The binder covers a stretch of a bacterial carboxymuconolactone decarboxylase-like domain-containing protein where several helices and their neighboring loops meet. Aliphatic and aromatic side chains share this surface with lysines, aspartates and exposed backbone groups.

The target sequence is: METTKTQSRIAIPGDDQIPDASQPLLDTAEKMIGFVPNVLKVLSVSPEVLESFLTLQSNLSQVLDLKTRTAISLAVSEANGCHYCLSAHSFFASKGAKITDEEISLNRQGKSVNNKIAAAATFAAKVVARRGEVGVEDIEEVRKAGYTDKEIVEIIALSVQFTFTNFINNVAKTQIDFDIVAAPTKPLY

The starting design, a 66-residue minibinder, is: NEDDLSEPERTKLGFKRAFVRIVNDDEDLDLDREFTEEDYDDLIDDGSYDEKIREYAMNVLGKFIV

The predicted pose of the binder on its target:
Amino acid sequence: METTKTQSRIAIPGDDQIPDASQPLLDTAEKMIGFVPNVLKVLSVSPEVLESFLTLQSNLSQVLDLKTRTAISLAVSEANGCHYCLSAHSFFASKGAKITDEEISLNRQGKSVNNKIAAAATFAAKVVARRGEVGVEDIEEVRKAGYTDKEIVEIIALSVQFTFTNFINNVAKTQIDFDIVAAPTKPLY
Amino acid sequence: NEDDLSEPERTKLGFKRAFVRIVNDDEDLDLDREFTEEDYDDLIDDGSYDEKIREYAMNVLGKFIV
């Protein structure tokens, strides 16, 4: 069966099949970053979900700092085994944030050359892997690294945001529209 | 030839064009001349870049995390 989105298990709509309410949202994304990532096309089948995700992403782009959010995205996406997401987040890390390949590799493992960023990435990966059932030692470690309660809430929220698209892409088998990076490793947990 | 580009190649081209547009559209950067796609390629490939331009574009484009 030949379609315009041949490898995704949730069909990427053709141009004439995009719901009317989704088109302005996709147009805004294209205007902002110069292309529409395939994950947004998958989400576009539900205008309500697409709008909800973009609103969440826009608001959470303001918390912490870019390098910390990037480290969380890579650690969570590795923990959830999302090859699409690892490829996308690596693209934005490299092209948008000029994060080195070495640092990207560390971030995927919940590590960083920066100890404070490493603590956030480690904590985020554990939160995801254990579905929030972390121990008091885990909270103490992230606090020792200098994160406030506000920032801990922000790390958790980002972890869930990245998990949302990790799940969408894992279920859909979204075709990767970025340079493909090394496949995710076996989950720690 | 843009018609033959893979999806990752189209992604890279689209991102570059957005970066170039954002840099040229910002009056606060006080550019001496128009920032070009060649300037972007030099910025990305060899690290020779105006840190002010890089930080600005990263703040705009880096906020988009899927």

Every complex described here is a model, and every binding outcome is a prediction drawn from such models, not a measurement. Each variant makes one replacement in the binder and is compared with the parent sequence, the best design up to that point.

## Variant 1: Glu7Pro

Glu7Pro is predicted to be harmless. In the binder's first helix, Glu7 hydrogen-bonds to target Gln175 and rests against target Asp177. Proline keeps only the contact with Asp177, so the hydrogen bond appears dispensable. Proline is also often accommodated near the beginning of a helix. The parent sequence stays as it is.

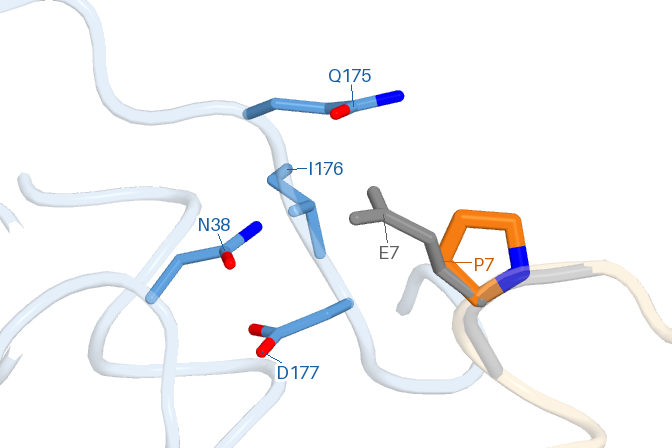
Glu7Pro near target Gln175 and Asp177, with the old side chain gray, the new one orange and target residues blue. Only one of the repeated predictions is pictured each time, with dashes for its possible hydrogen bonds; the text goes by what most predictions agree on, which may be fewer bonds.

## Variant 2: Arg54Asp

With Arg54Asp, predicted binding is unchanged. Arg54, in the binder's third helix, lies against target Lys98, bringing like charges together. Aspartate turns that pairing into a salt bridge, yet brings no overall gain, perhaps because water screens the charges here. Arginine is retained.

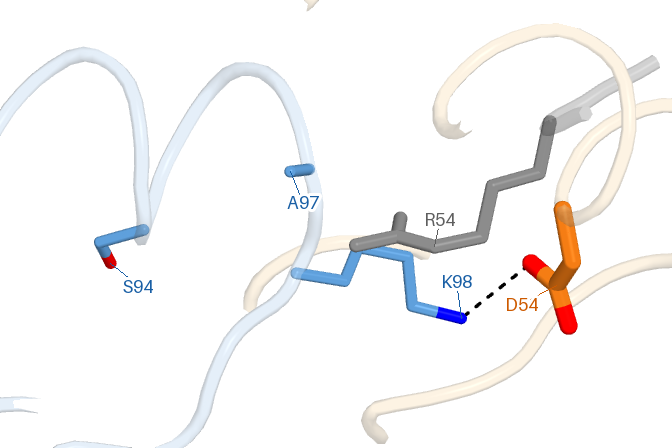
Arg54Asp beside target Ala97 and Lys98.

## Variant 3: Thr11Phe

Thr11Phe comes out far behind in the prediction. Thr11, in the first helix, nestles among target Phe35, Phe91 and Phe178 and hydrogen-bonds to the backbone of target Asp177. The variant cannot be placed reliably on the target, so its contacts are unknown. A plausible reading is that a large ring overfills this space while giving up the hydrogen bond. Threonine stays.

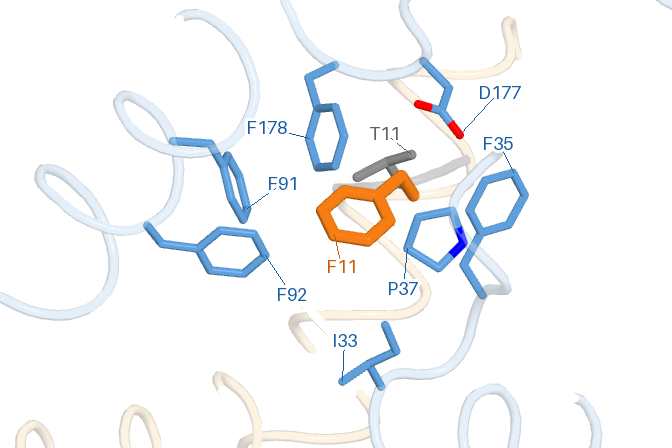
Thr11Phe among target Phe35, Phe91, Asp177 and Phe178.

## Variant 4: Arg54Gln

Arg54Gln scores level with the parent sequence. Neutral glutamine removes the like-charge pairing with target Lys98 and only grazes that residue. Positive, negative and neutral side chains now fare alike, which suggests that charge at binder position 54 matters little. The replacement is not kept.

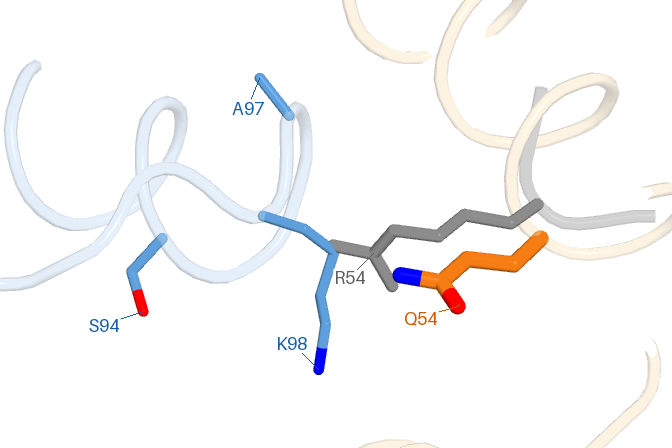
Arg54Gln next to target Ala97 and Lys98.

## Variant 5: Arg21Leu

Arg21Leu is predicted to be very harmful. From the first helix, Arg21 donates a hydrogen bond to the backbone of target Lys31. Leucine removes that donor, the positive charge and some reach all at once. The modeled placement of the variant is too uncertain to show which loss matters, and arginine remains.

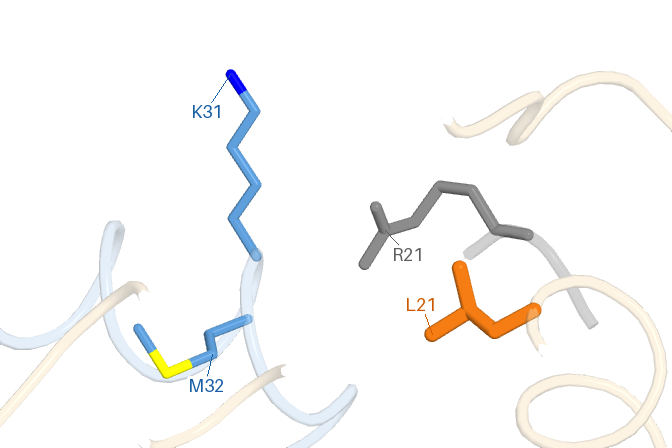
Arg21Leu, laid onto the earlier design's pose, near target Lys31 and Met32.

## Variant 6: Phe64Glu

Phe64Glu scores below the parent sequence. At the end of the third helix, Phe64 occupies a hydrophobic pocket lined by target Ala29, Met32, Ile33, Leu40 and Leu54. Glutamate reaches only Met32, and the backbone hydrogen bonds from binder Lys63 to target Gln57 and from binder Val66 to target Thr165 disappear. A carboxylate is costly to bury, and it probably leaves the binder's tail less well anchored. The variant is set aside.

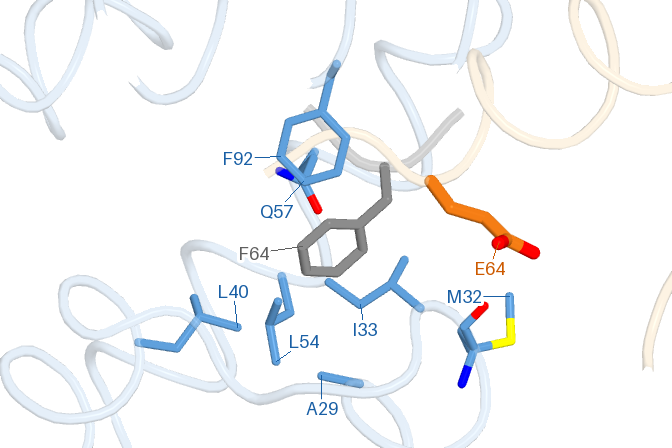
Phe64Glu with target Ala29, Met32, Ile33, Leu40 and Leu54.

## Variant 7: Ile65Glu

Ile65Glu leaves predicted binding unchanged. Ile65, in the binder's terminal loop, touches target Phe162. Glutamate preserves that contact and adds a salt bridge to target Arg69. Unlike its neighbor at position 64, this residue has a positive partner within reach, which may offset the loss of hydrophobic surface. Isoleucine stays.

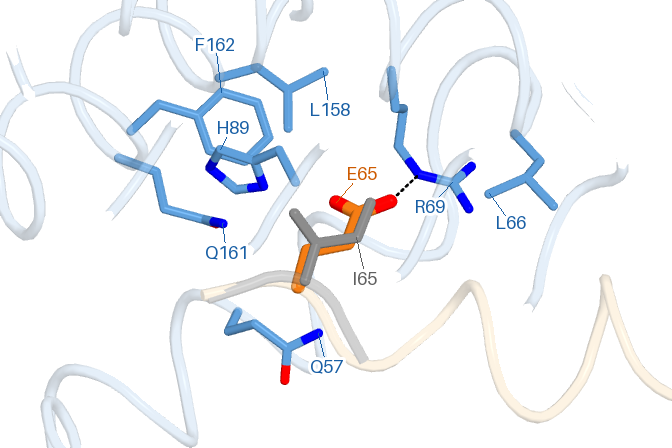
Ile65Glu near target Arg69 and Phe162.

## Variant 8: Leu61Met

Leu61Met comes out ahead in the prediction. Both side chains extend from the third helix to target Ile33. Elsewhere, binder Ile22 meets target Met32, binder Pro8 meets target Asp179, and binder Tyr40 hydrogen-bonds to the backbone of target Lys95, while binder Arg54, Met58 and Lys63 each give up some contact. Methionine is unbranched and flexible, and may let the helices settle more comfortably, although its own contacts do not explain the gain. This variant becomes the parent sequence.

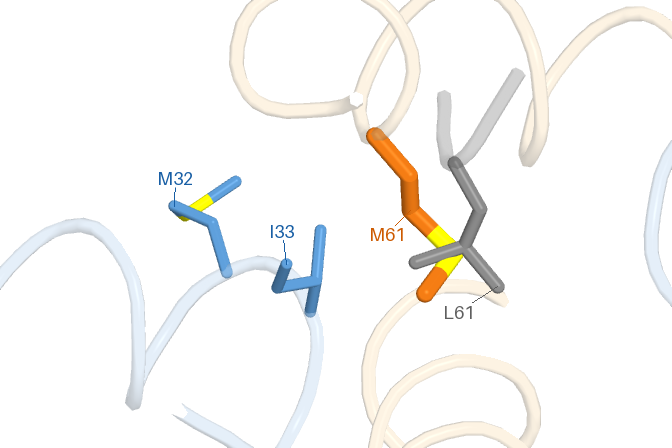
Leu61Met beside target Met32 and Ile33.

## Variant 9: Thr11Asn

Predicted binding is unchanged by Thr11Asn. Asparagine keeps the hydrogen bond to the backbone of target Asp177 and the contact with target Phe35, but no longer touches target Phe91 or Phe178. Set beside the phenylalanine variant, this suggests that a compact, hydrogen-bonding side chain matters more here than extensive contact with the aromatic rings. Threonine is carried on.

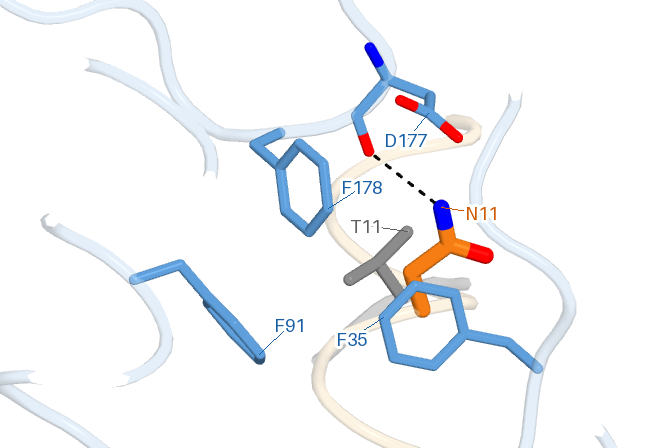
Thr11Asn with target Phe35, Phe91, Asp177 and Phe178.

## Variant 10: Arg21Lys

Arg21Lys is predicted to be harmless. Arginine touches target Lys31 and hydrogen-bonds to its backbone, whereas lysine makes no lasting contact with the target. The loss of that bond alone is therefore unlikely to account for the leucine result. Arginine and lysine share a long, positively charged side chain, which may support the binder's own structure or suit a position exposed to water. Arginine stays.

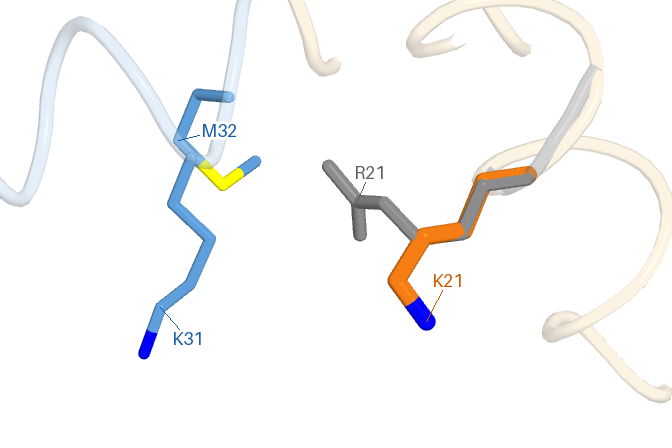
Arg21Lys near target Lys31 and Met32.

## Variant 11: Ile65Thr

Ile65Thr finishes even with the parent sequence in the prediction. In the current model, Ile65 touches target Phe92 and makes a backbone hydrogen bond to target Gln57. Threonine instead lies against target Gln57 and Phe162 and hydrogen-bonds to target His89. The mixed polar and nonpolar surroundings seem to offer alternative partners to isoleucine, glutamate and threonine alike. The replacement is not adopted.

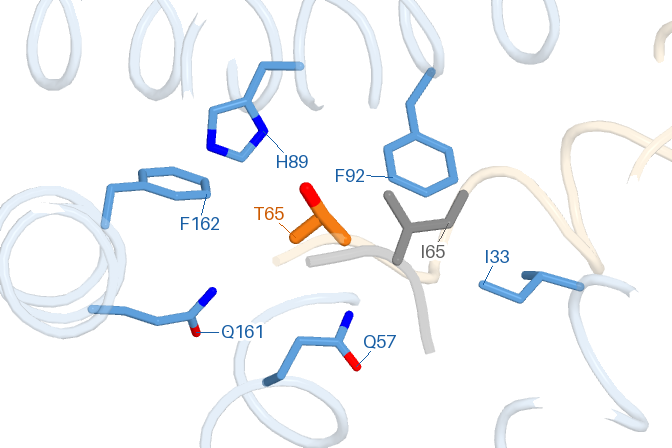
Ile65Thr among target Gln57, His89, Phe92 and Phe162.

## Variant 12: Met61Arg

Met61Arg sharply reduces predicted binding. Arginine abandons methionine's contact with target Ile33 and hydrogen-bonds to the backbone of target Lys95. The binder shifts on the target, losing the hydrogen bond from its Arg21 to target Lys31 and the contacts of its Tyr40 and Ile44 with target Lys95. The charged group probably cannot sit in the nonpolar space that leucine and methionine occupy. Methionine is retained.

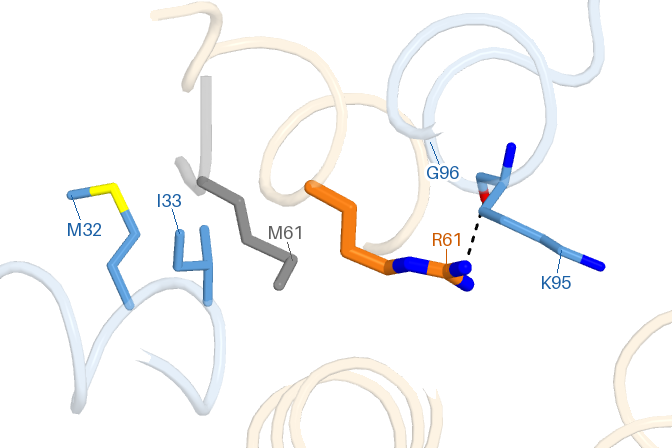
Met61Arg with target Met32, Ile33, Lys95 and Gly96.

## Variant 13: Phe64Tyr

Phe64Tyr is predicted to be helpful. In the parent sequence, the ring touches target Thr28, Ala29 and Met32. Tyrosine keeps these contacts and also reaches target Ile33 and Leu54, although the residue's backbone hydrogen bond to target Gln57 is no longer seen. Farther away, binder Phe19 meets target Gly96, binder Tyr40 leans on target Lys95, and binder Glu51 forms a salt bridge with target Lys67, while a few other contacts lapse. The hydroxyl has no evident hydrogen-bond partner on the target, so a fuller fit in the pocket is the likelier explanation. This variant becomes the parent sequence.

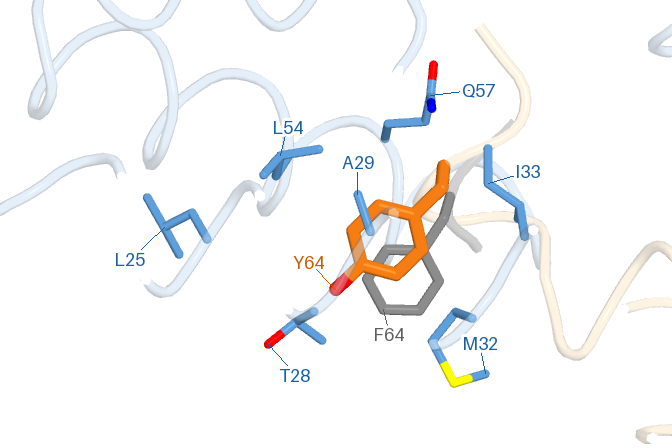
Phe64Tyr among target Thr28, Ala29, Met32, Ile33 and Leu54.

## Variant 14: Lys12Glu

Lys12Glu makes no appreciable difference to predicted binding. Lys12, in the first helix, touches target Phe91 and forms a salt bridge with target Asp179. Glutamate keeps the Phe91 contact and pairs with target Lys95 instead, at the price of lying near the negative Asp179. With a partner of each sign nearby, either charge seems acceptable. Lysine stays.

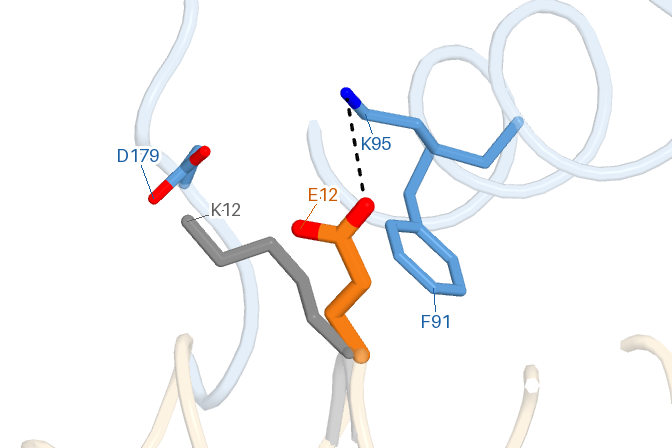
Lys12Glu near target Phe91, Lys95 and Asp179.

## Variant 15: Phe15Tyr

Phe15Tyr comes out behind in the prediction. From the first helix, Phe15 lies against target Phe35, Phe91, Phe92 and Gly96. Tyrosine keeps the aromatic contacts but exchanges Gly96 for target Lys95, and the contacts that binder Phe19, Tyr40 and Glu51 gained with Phe64Tyr are lost. This aromatic cluster may have no comfortable place for a hydroxyl, even though the same replacement is favored at position 64. Phenylalanine remains.

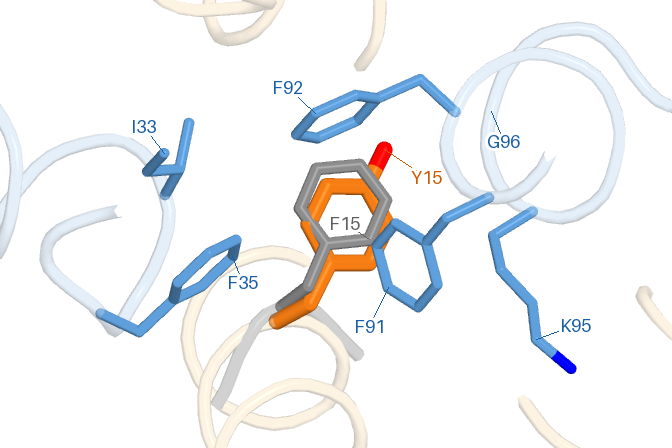
Phe15Tyr with target Phe35, Phe91, Phe92, Lys95 and Gly96.

## Variant 16: Asp30Glu

Asp30Glu reduces predicted binding. The position lies in a binder loop, and neither acid makes sustained contact with the target. The same contacts of binder Phe19, Tyr40 and Glu51 vanish again, so their loss is not specific to a replacement at the interface. The longer side chain might alter the loop's shape, but the contacts leave the result unexplained. Aspartate is kept.

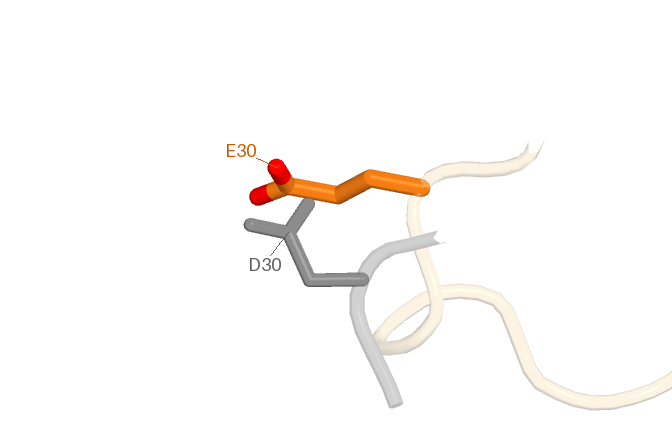
Asp30Glu, with no target residue close enough to be drawn.

## Variant 17: Lys63Tyr

Lys63Tyr scores far below the parent sequence in the prediction. Near the end of the third helix, Lys63 lies along target Leu54 and Ser58 and makes a backbone hydrogen bond to target Gln57. Tyrosine retains only the Ser58 contact, and the contacts of binder Phe19, Tyr40 and Glu51 are again absent. A broad, rigid ring may fit poorly where a slender chain lies easily, drawing the backbone away from Gln57. The replacement is dropped.

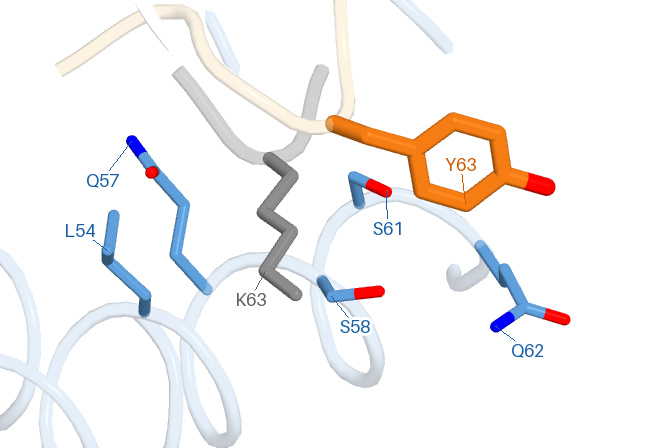
Lys63Tyr beside target Leu54, Gln57 and Ser58.

## The resulting design

The best design overall is Leu61Met + Phe64Tyr. It comes out far ahead of the starting design in the prediction, and its interface is modeled with confidence.

Its sequence is: NEDDLSEPERTKLGFKRAFVRIVNDDEDLDLDREFTEEDYDDLIDDGSYDEKIREYAMNVMGKYIV

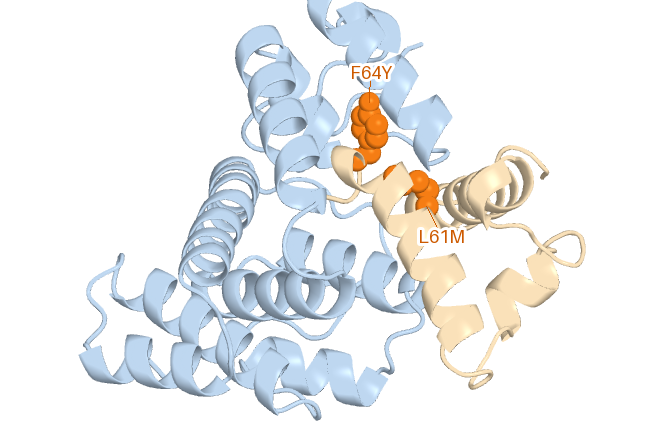
The whole final complex, with the target pale blue, the binder pale orange and the side chains that differ from the start shown as orange spheres.

## What the predictions favor

The predictions favor an interface carried by the binder's first helix and the end of its third. On the first helix, position 15 is better served by phenylalanine than tyrosine against target Phe35, Phe91 and Phe92. Position 11 suits a compact residue, threonine or asparagine, that can hydrogen-bond to the backbone of target Asp177. Position 21 accepts arginine or lysine, even without a direct bond to the target.

On the third helix, position 61 favors a flexible hydrophobic chain against target Ile33, with methionine ahead of leucine. Position 64 favors an aromatic ring, tyrosine ahead of phenylalanine, in the pocket around target Ala29, Met32, Ile33 and Leu54. Position 63 does well with lysine, its backbone bonded to target Gln57.

Binder positions 7, 12, 54 and 65 tolerate the replacements tried, and new salt bridges at 12, 54 and 65 bring no predicted gain. The changes to avoid are arginine at 61, glutamate at 64, bulky rings at 11 or 63, a ring hydroxyl at 15 and leucine at 21. Even away from the interface, the models prefer aspartate to glutamate at 30.